Mutating a nanobody against a Bacteroidota carbohydrate-binding protein

The surface this nanobody covers is a stretch of beta strands rich in aromatic and other hydrophobic side chains, bordered by loops that carry several aspartates. It belongs to a carbohydrate-binding protein from Bacteroidota, of which the sequence here may be a single domain. All structures and binding effects described are computed, not measured, and may be mistaken.

Target sequence: MDFGKKGAAGFTARVGTTHNSDVTMDVRLDRLTGPVIATVKVPLTGGDDRWETVKAEVKEKTTGVHDLYFIFNGKAAKDVMFFDYWTFLENN

Starting nanobody: QVQLVESGGGLVQAGDSLRVSCAGSGFTFRNYFMGWFRQAPGKEREFVASIFPRGRANYADSVRGRFTISRDNAESMMYLQMNSLKPEDTAVYYCAASTVFSITGRNPEMYDYWGQGTQVTVSS

Predicted structure:
Amino acid sequence: MDFGKKGAAGFTARVGTTHNSDVTMDVRLDRLTGPVIATVKVPLTGGDDRWETVKAEVKEKTTGVHDLYFIFNGKAAKDVMFFDYWTFLENN
Amino acid sequence: QVQLVESGGGLVQAGDSLRVSCAGSGFTFRNYFMGWFRQAPGKEREFVASIFPRGRANYADSVRGRFTISRDNAESMMYLQMNSLKPEDTAVYYCAASTVFSITGRNPEMYDYWGQGTQVTVSS
């Protein structure tokens, strides 16, 4: 992912879960244990074909070319989360 | 019980095509990030291709333009179509699955589950 010289300010994802639990998704930079640059709450959408758009601020300016990891956290994090699409908003 | 079972390997000639398959069971296949890796004798396991649930794919440079990863979420199947095969493509091919997602999917440490592998041999 190339964030360019201006970097990213916002993160948007289409996600969902079928469990009524505290499920989050972290965006980590470069490594599985890399710094978290954004976190979103994953909404209860009620179906594995249902998503909601969620947004988060990108922590600290991130510029240049990076690898990204999207990691779900929560008691029922496996088999019940849906991740359809993601994007970053450019910094002005 | 999560299982990943590869099939479709074999002996082919350089320039031939071959399709290998991965059947997934014991998990909600359509929600997993999936990948193909390969390992030649005496070498480390290397990334081949990865695919998001909706079909966004990433490839190692050595196979880009020759290999195509795909998935059929209704049948819980992932495929690797390998065209223009070369002797250096000779390896055991492994499918892998994860609830962790990555733009590239190239880090084998992100994958929770692995198949037993299918042998692909390309003779010159």

Residues are numbered sequentially along each chain, not by an antibody scheme. At the start, the binder's CDR3 lies along target residues D67 to F72, CDR2 meets target F83, D84 and W86, and CDR1 reaches target D48, D79 and F82. Every mutation is in the binder, and each variant is compared with the parent sequence, meaning the best design up to that point.

1. What does I103L do in CDR3, where the isoleucine rests against target M1, L68 and W86 and shares a backbone hydrogen bond with L68? Predicted binding is essentially unchanged, and the parent sequence stays. Leucine keeps the same neighbours and the same hydrogen bond, so this hydrophobic spot appears to accept either isomer.

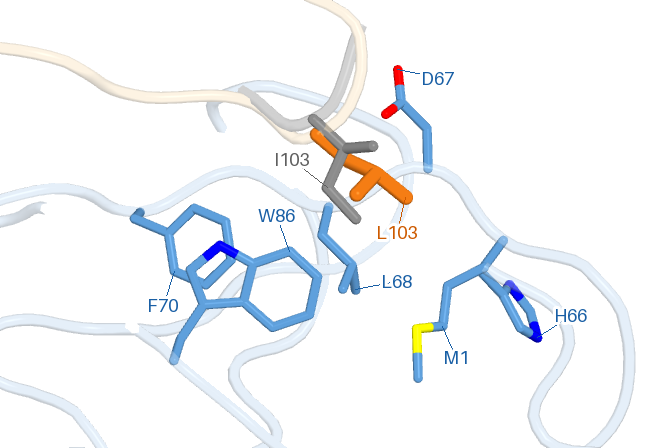
I103L beside target M1, L68, F70 and W86, with the old side chain in gray, the new one in orange and target residues in blue. Each close-up shows one of several predicted models, with close polar atoms joined by dashes; the description keeps to bonds found in a majority of the models.

2. How does R54I fare in CDR2, where the arginine forms a salt bridge with target D84 but also sits near the like charge of target R14? The predicted effect is about neutral, so the mutation is not kept. Isoleucine still touches D84, with neither charge interaction, and the lost attraction and relieved repulsion may roughly cancel.

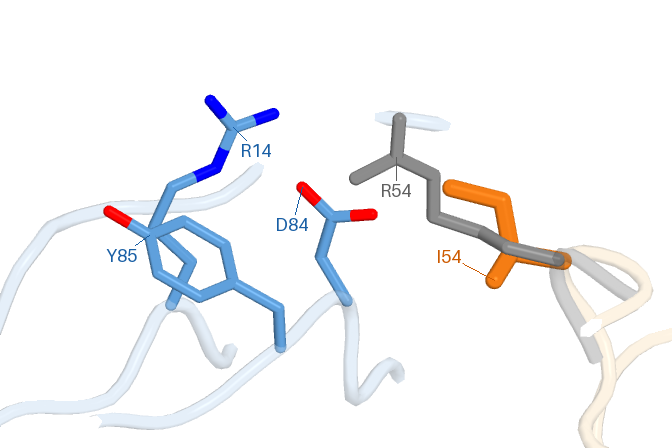
R54I with target R14, D84 and Y85.

3. What comes of E109I, at a CDR3 glutamate that only grazes target L32? This variant is a poorer predicted binder and is set aside. Isoleucine does settle against L32, but contacts shift elsewhere: binder N31 moves from target F82 to V80 and M81, while binder Y32 and I103 lose their packing against target D79 and M1, respectively. The new hydrophobic contact may come at the price of a less favorable fit overall.

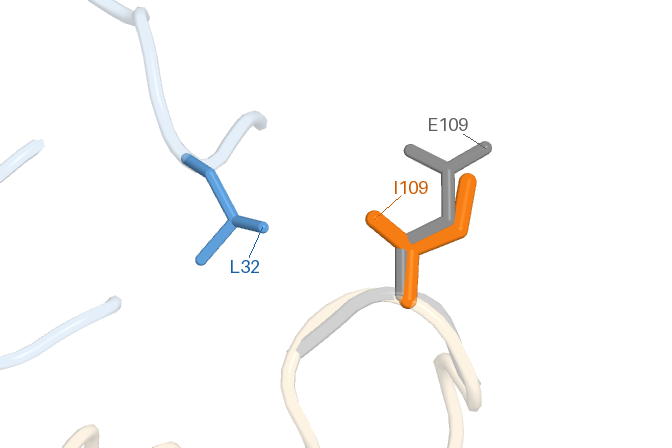
E109I next to target L32.

4. What happens with P53R, given that this CDR2 proline makes only faint contact with target F83? Predicted binding is improved, and the variant becomes the parent sequence. Arginine reaches out to hydrogen-bond with the backbone of target D48 and M81, and lies against F82. Its long stem and positive tip probably suit a place where aromatic side chains meet an acidic loop, enough to outweigh a few contacts lost elsewhere.

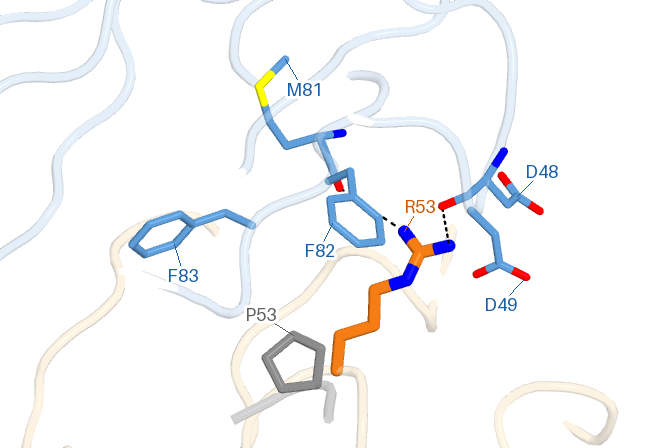
P53R among target D48, D49, M81, F82 and F83.

5. What about R53H, which replaces the arginine bonded to the backbone of target D48 and M81 and resting on F82? The mutation is expected to hurt, so R53 stays. Histidine instead touches target F83 and hydrogen-bonds to its backbone. Shorter and mostly uncharged, it seems unable to span the distance to the acidic loop.

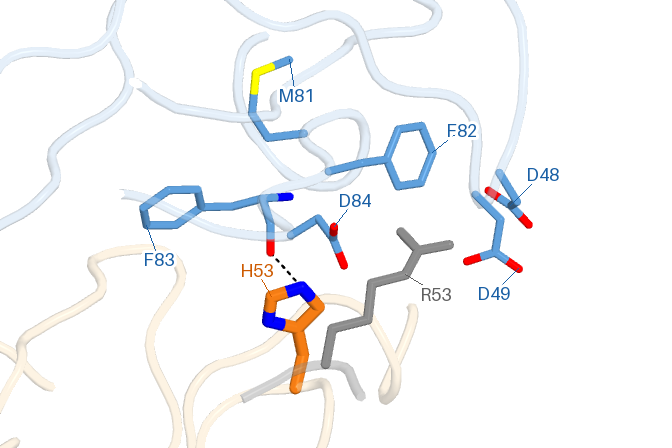
R53H with target D48, D49 and M81 through D84.

6. How does I103P turn out, when the CDR3 isoleucine now touches target M1, D67, L68, F70 and W86 and has its backbone hydrogen bond to L68? The variant is expected to be a stronger binder, and P103 joins R53 in the parent sequence. Proline, which has no backbone NH, gives up the hydrogen bond as well as M1 and D67, but still nestles against L68, F70 and W86. Binder V100 also gains contact with target Y69. Since leucine made no difference here, the benefit may come from the proline ring holding the loop in a suitable shape.

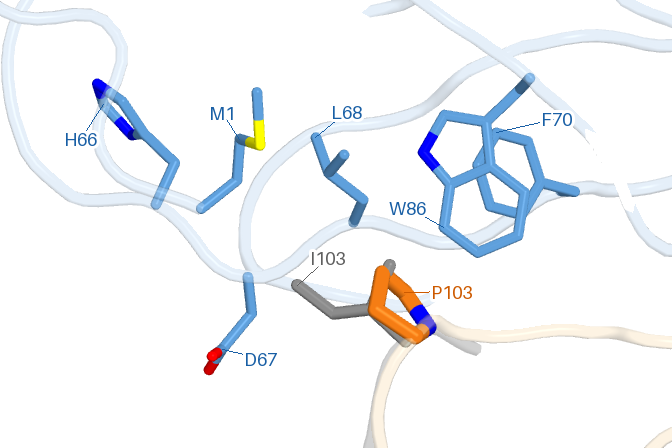
I103P with target M1, D67, L68, F70 and W86.

7. What is the effect of F33L, at a CDR1 residue with no lasting contact with the target? The predicted effect is negative, and F33 is retained. Leucine makes no steady contact either, but binder M110 loses its hold on target Y69. The phenylalanine may support CDR3 from within the nanobody, though the contacts alone cannot establish that.

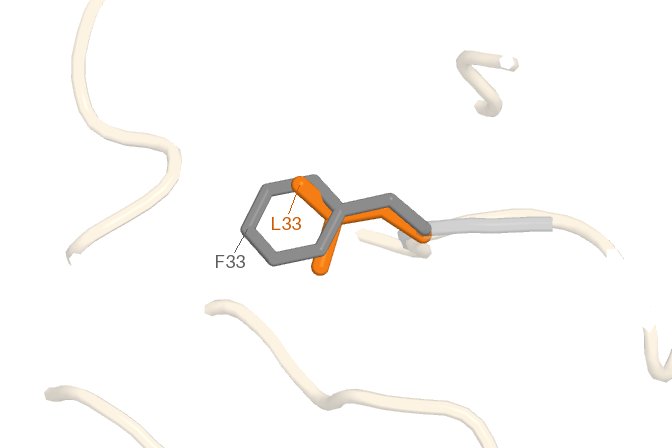
F33L, with no target residue near enough to be drawn.

8. Where does F52Y lead, adding a hydroxyl to the CDR2 ring that lies against target D84 and W86? Predicted binding is reduced, and the parent sequence stands. Tyrosine hydrogen-bonds to W86 and trades D84 for target F83, while the neighbouring binder R53 shifts from target F82 to W51. Accommodating the hydroxyl may displace the loop, costing more than the new bond returns.

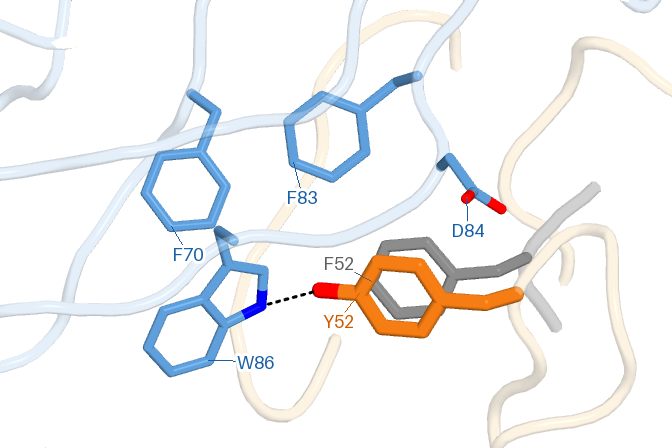
F52Y with target F70, F83, D84 and W86.

9. What follows from E109F, which puts an aromatic ring in place of the CDR3 glutamate at the fringe of target L32? This is a far poorer predicted binder, and it is dropped. No reliable bound arrangement emerges, so there are no new contacts to interpret. Taken with E109I, it suggests that this position disfavors bulky hydrophobic residues, or that the glutamate's charge or solvent exposure matters.

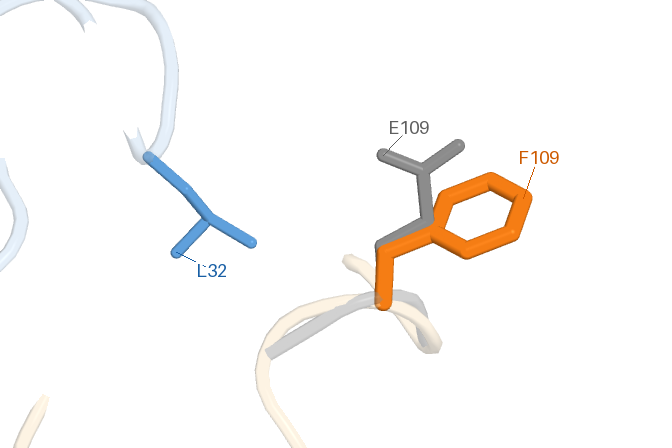
E109F near target L32, with the variant laid onto the earlier design's pose.

10. How does F52M compare, with a flexible chain replacing the CDR2 ring that touches target D84 and W86? It is expected to be a weaker binder, so F52 remains. Methionine touches the same residues, and the contacts therefore do not explain the loss. A rigid, flat ring may simply fit better against the tryptophan.

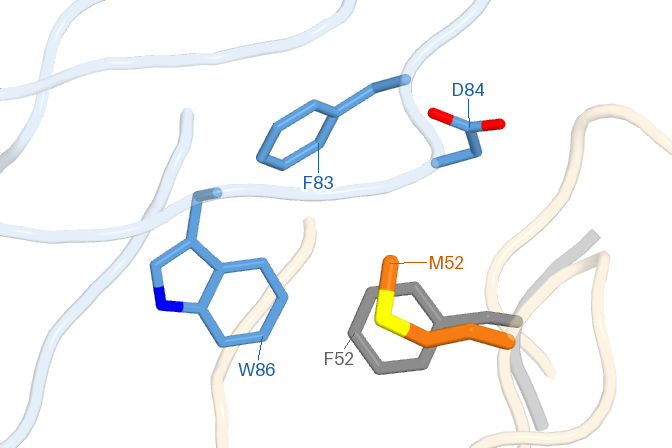
F52M with target F83, D84 and W86.

11. What results from T99N + D112A in CDR3, where the threonine leans on target K78 and the aspartate has no steady target contact? Together the mutations are expected to help, and both enter the parent sequence. N99 only brushes target F72 and K78, and A112 makes no steady contact. The main changes lie elsewhere: binder F52 gains target F82, and binder R53 moves from F82 onto M81 and F83, while binder F101 loses target F83 and binder N31 loses a hydrogen bond to target D79. The loops may be settling into a better fit, or removing a negative charge may suit this aspartate-rich surface. Neither mutation is tested alone, so neither can take the credit.

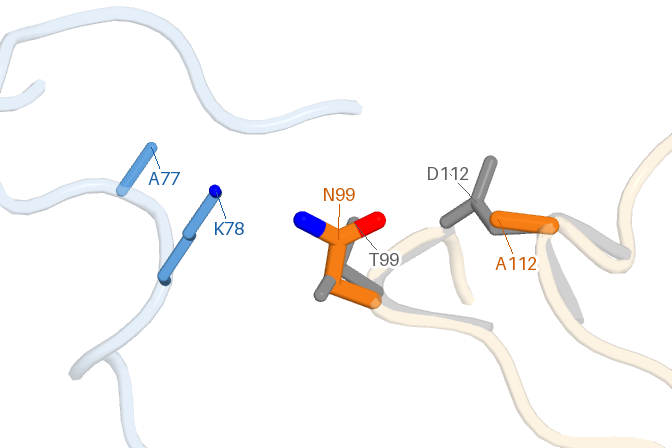
T99N + D112A with target A77 and K78.

12. What does M110L do, where the CDR3 methionine lies against both target L32 and Y69? Predicted binding is sharply reduced, and M110 is kept. Leucine holds on to Y69 but loses L32, and binder R56 loses its hydrogen bond to the backbone of target D84. Methionine's longer, unbranched chain is probably what lets it reach across this patch.

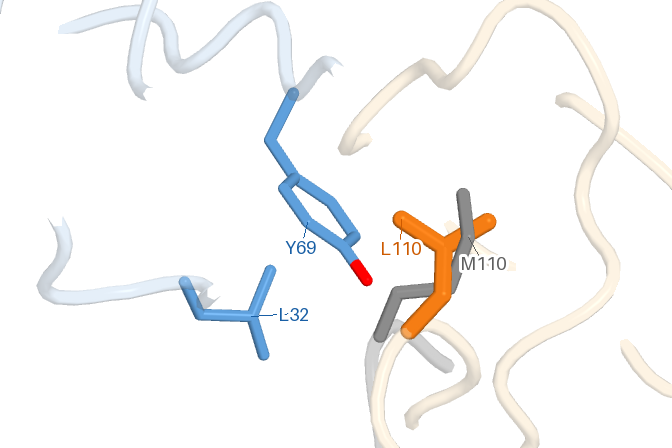
M110L with target L32 and Y69.

13. And what of F52G, removing the CDR2 side chain that now contacts target F82, D84 and W86? The predicted effect is negative, leaving the parent sequence as it is. Glycine retains only a trace of contact with D84. Losing the packing against the aromatic residues is the likely cause, and with the tyrosine and methionine results it points to a specific preference for phenylalanine.

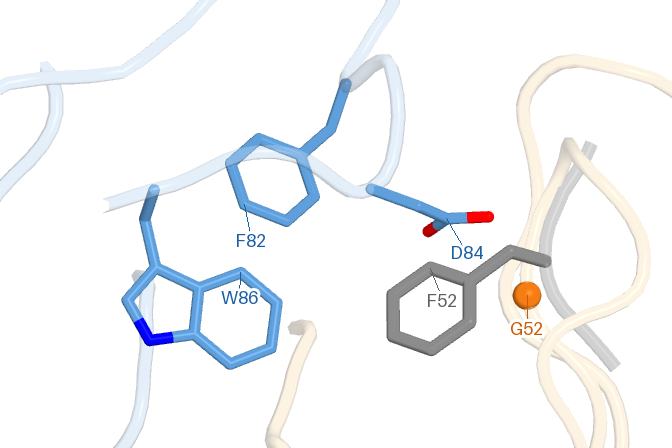
F52G with target F82, D84 and W86.

14. What changes with V100I, a small enlargement of the CDR3 valine that sits on target I71? Predicted binding stays about the same, and the mutation is not carried forward. Isoleucine keeps I71 and also reaches target L32 and Y69. There seems to be room for the extra carbon, but touching more residues brings no clear gain.

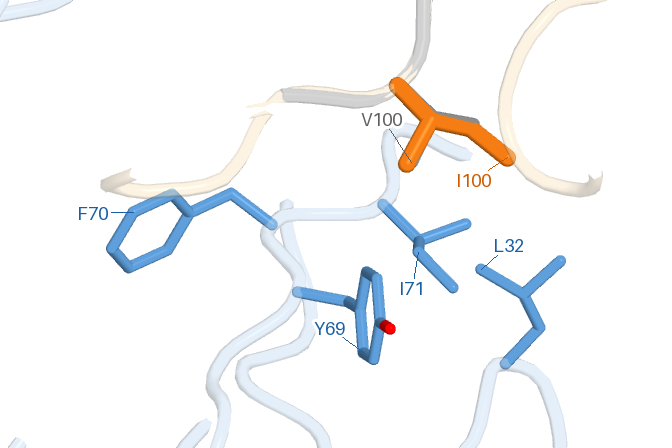
V100I with target L32, Y69, F70 and I71.

15. How does R53L + F101L fare, when the CDR2 arginine now forms a salt bridge with target D49 and touches M81 and F83, and the CDR3 phenylalanine lies among target F70, F72 and F82 with a backbone hydrogen bond to F70? The pair makes a poorer predicted binder and is not adopted. L53 loses the salt bridge, rests on F82 and makes a backbone hydrogen bond to target D84. L101 keeps the phenylalanine's partners and its hydrogen bond. The missing charge is a plausible cause, in line with R53H, but a smaller side chain in the aromatic cluster could also contribute, and the two effects cannot be separated.

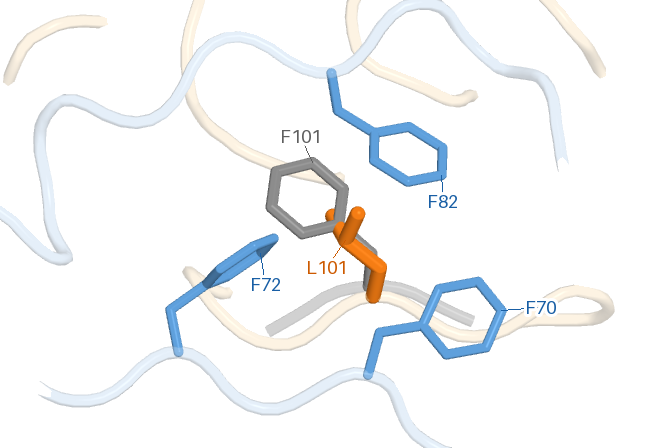
F101L with target F70, F72 and F82.

16. What happens with R53Y, in place of the CDR2 arginine that pairs with target D49 and lies against M81 and F83? It is expected to be a much weaker binder, and R53 stays. Tyrosine hydrogen-bonds to D49 and touches target W51, but leaves M81 and F83. Nearby, binder F52 loses target F82 and D84, and binder R56 no longer packs against D84. A neutral hydrogen bond seems a poor substitute for the salt bridge, and the stiff ring may pull CDR2 away from the strand.

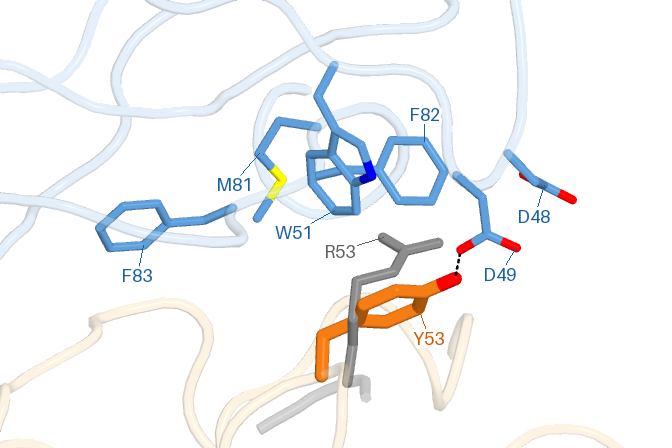
R53Y with target D48, D49, W51, M81, F82 and F83.

The best design overall carries P53R + T99N + I103P + D112A. It is a far better predicted binder than the starting nanobody, and its interface is modelled with confidence.

Final sequence: QVQLVESGGGLVQAGDSLRVSCAGSGFTFRNYFMGWFRQAPGKEREFVASIFRRGRANYADSVRGRFTISRDNAESMMYLQMNSLKPEDTAVYYCAASNVFSPTGRNPEMYAYWGQGTQVTVSS

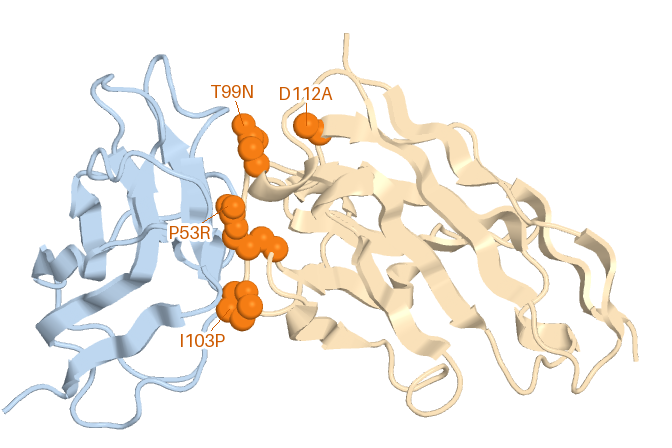
The whole final complex, with the target in pale blue, the binder in pale orange and the side chains that differ from the start as orange spheres.

For this target, the predictions favor a CDR3 that lies along the hydrophobic strand. Binder F101 sits among target F70, F72 and F82 and pairs with the backbone of F70, while a compact, rigid proline at binder position 103 fits against target L68, F70 and W86. Binder position 110 is best served by methionine reaching target L32 and Y69, and position 100 takes valine or isoleucine over target I71. Binder S102 and N107 also meet target Y69, and binder R30 pairs with target D48, though none of these is tested by mutation. N99 and A112 are supported only as a pair.

In CDR2, the predictions favor phenylalanine at binder position 52, against target F82, D84 and W86, and a long, positive arginine at 53, reaching the acidic loop at target D48 and D49. Binder R56 adds contacts with target D84 and W86, and position 54 tolerates isoleucine. The changes to avoid are tyrosine, methionine or glycine at binder position 52, histidine or tyrosine at 53, leucine at 33 or 110, and bulky hydrophobic residues at 109. A new contact is not enough by itself, since several variants gain one and still lose predicted binding.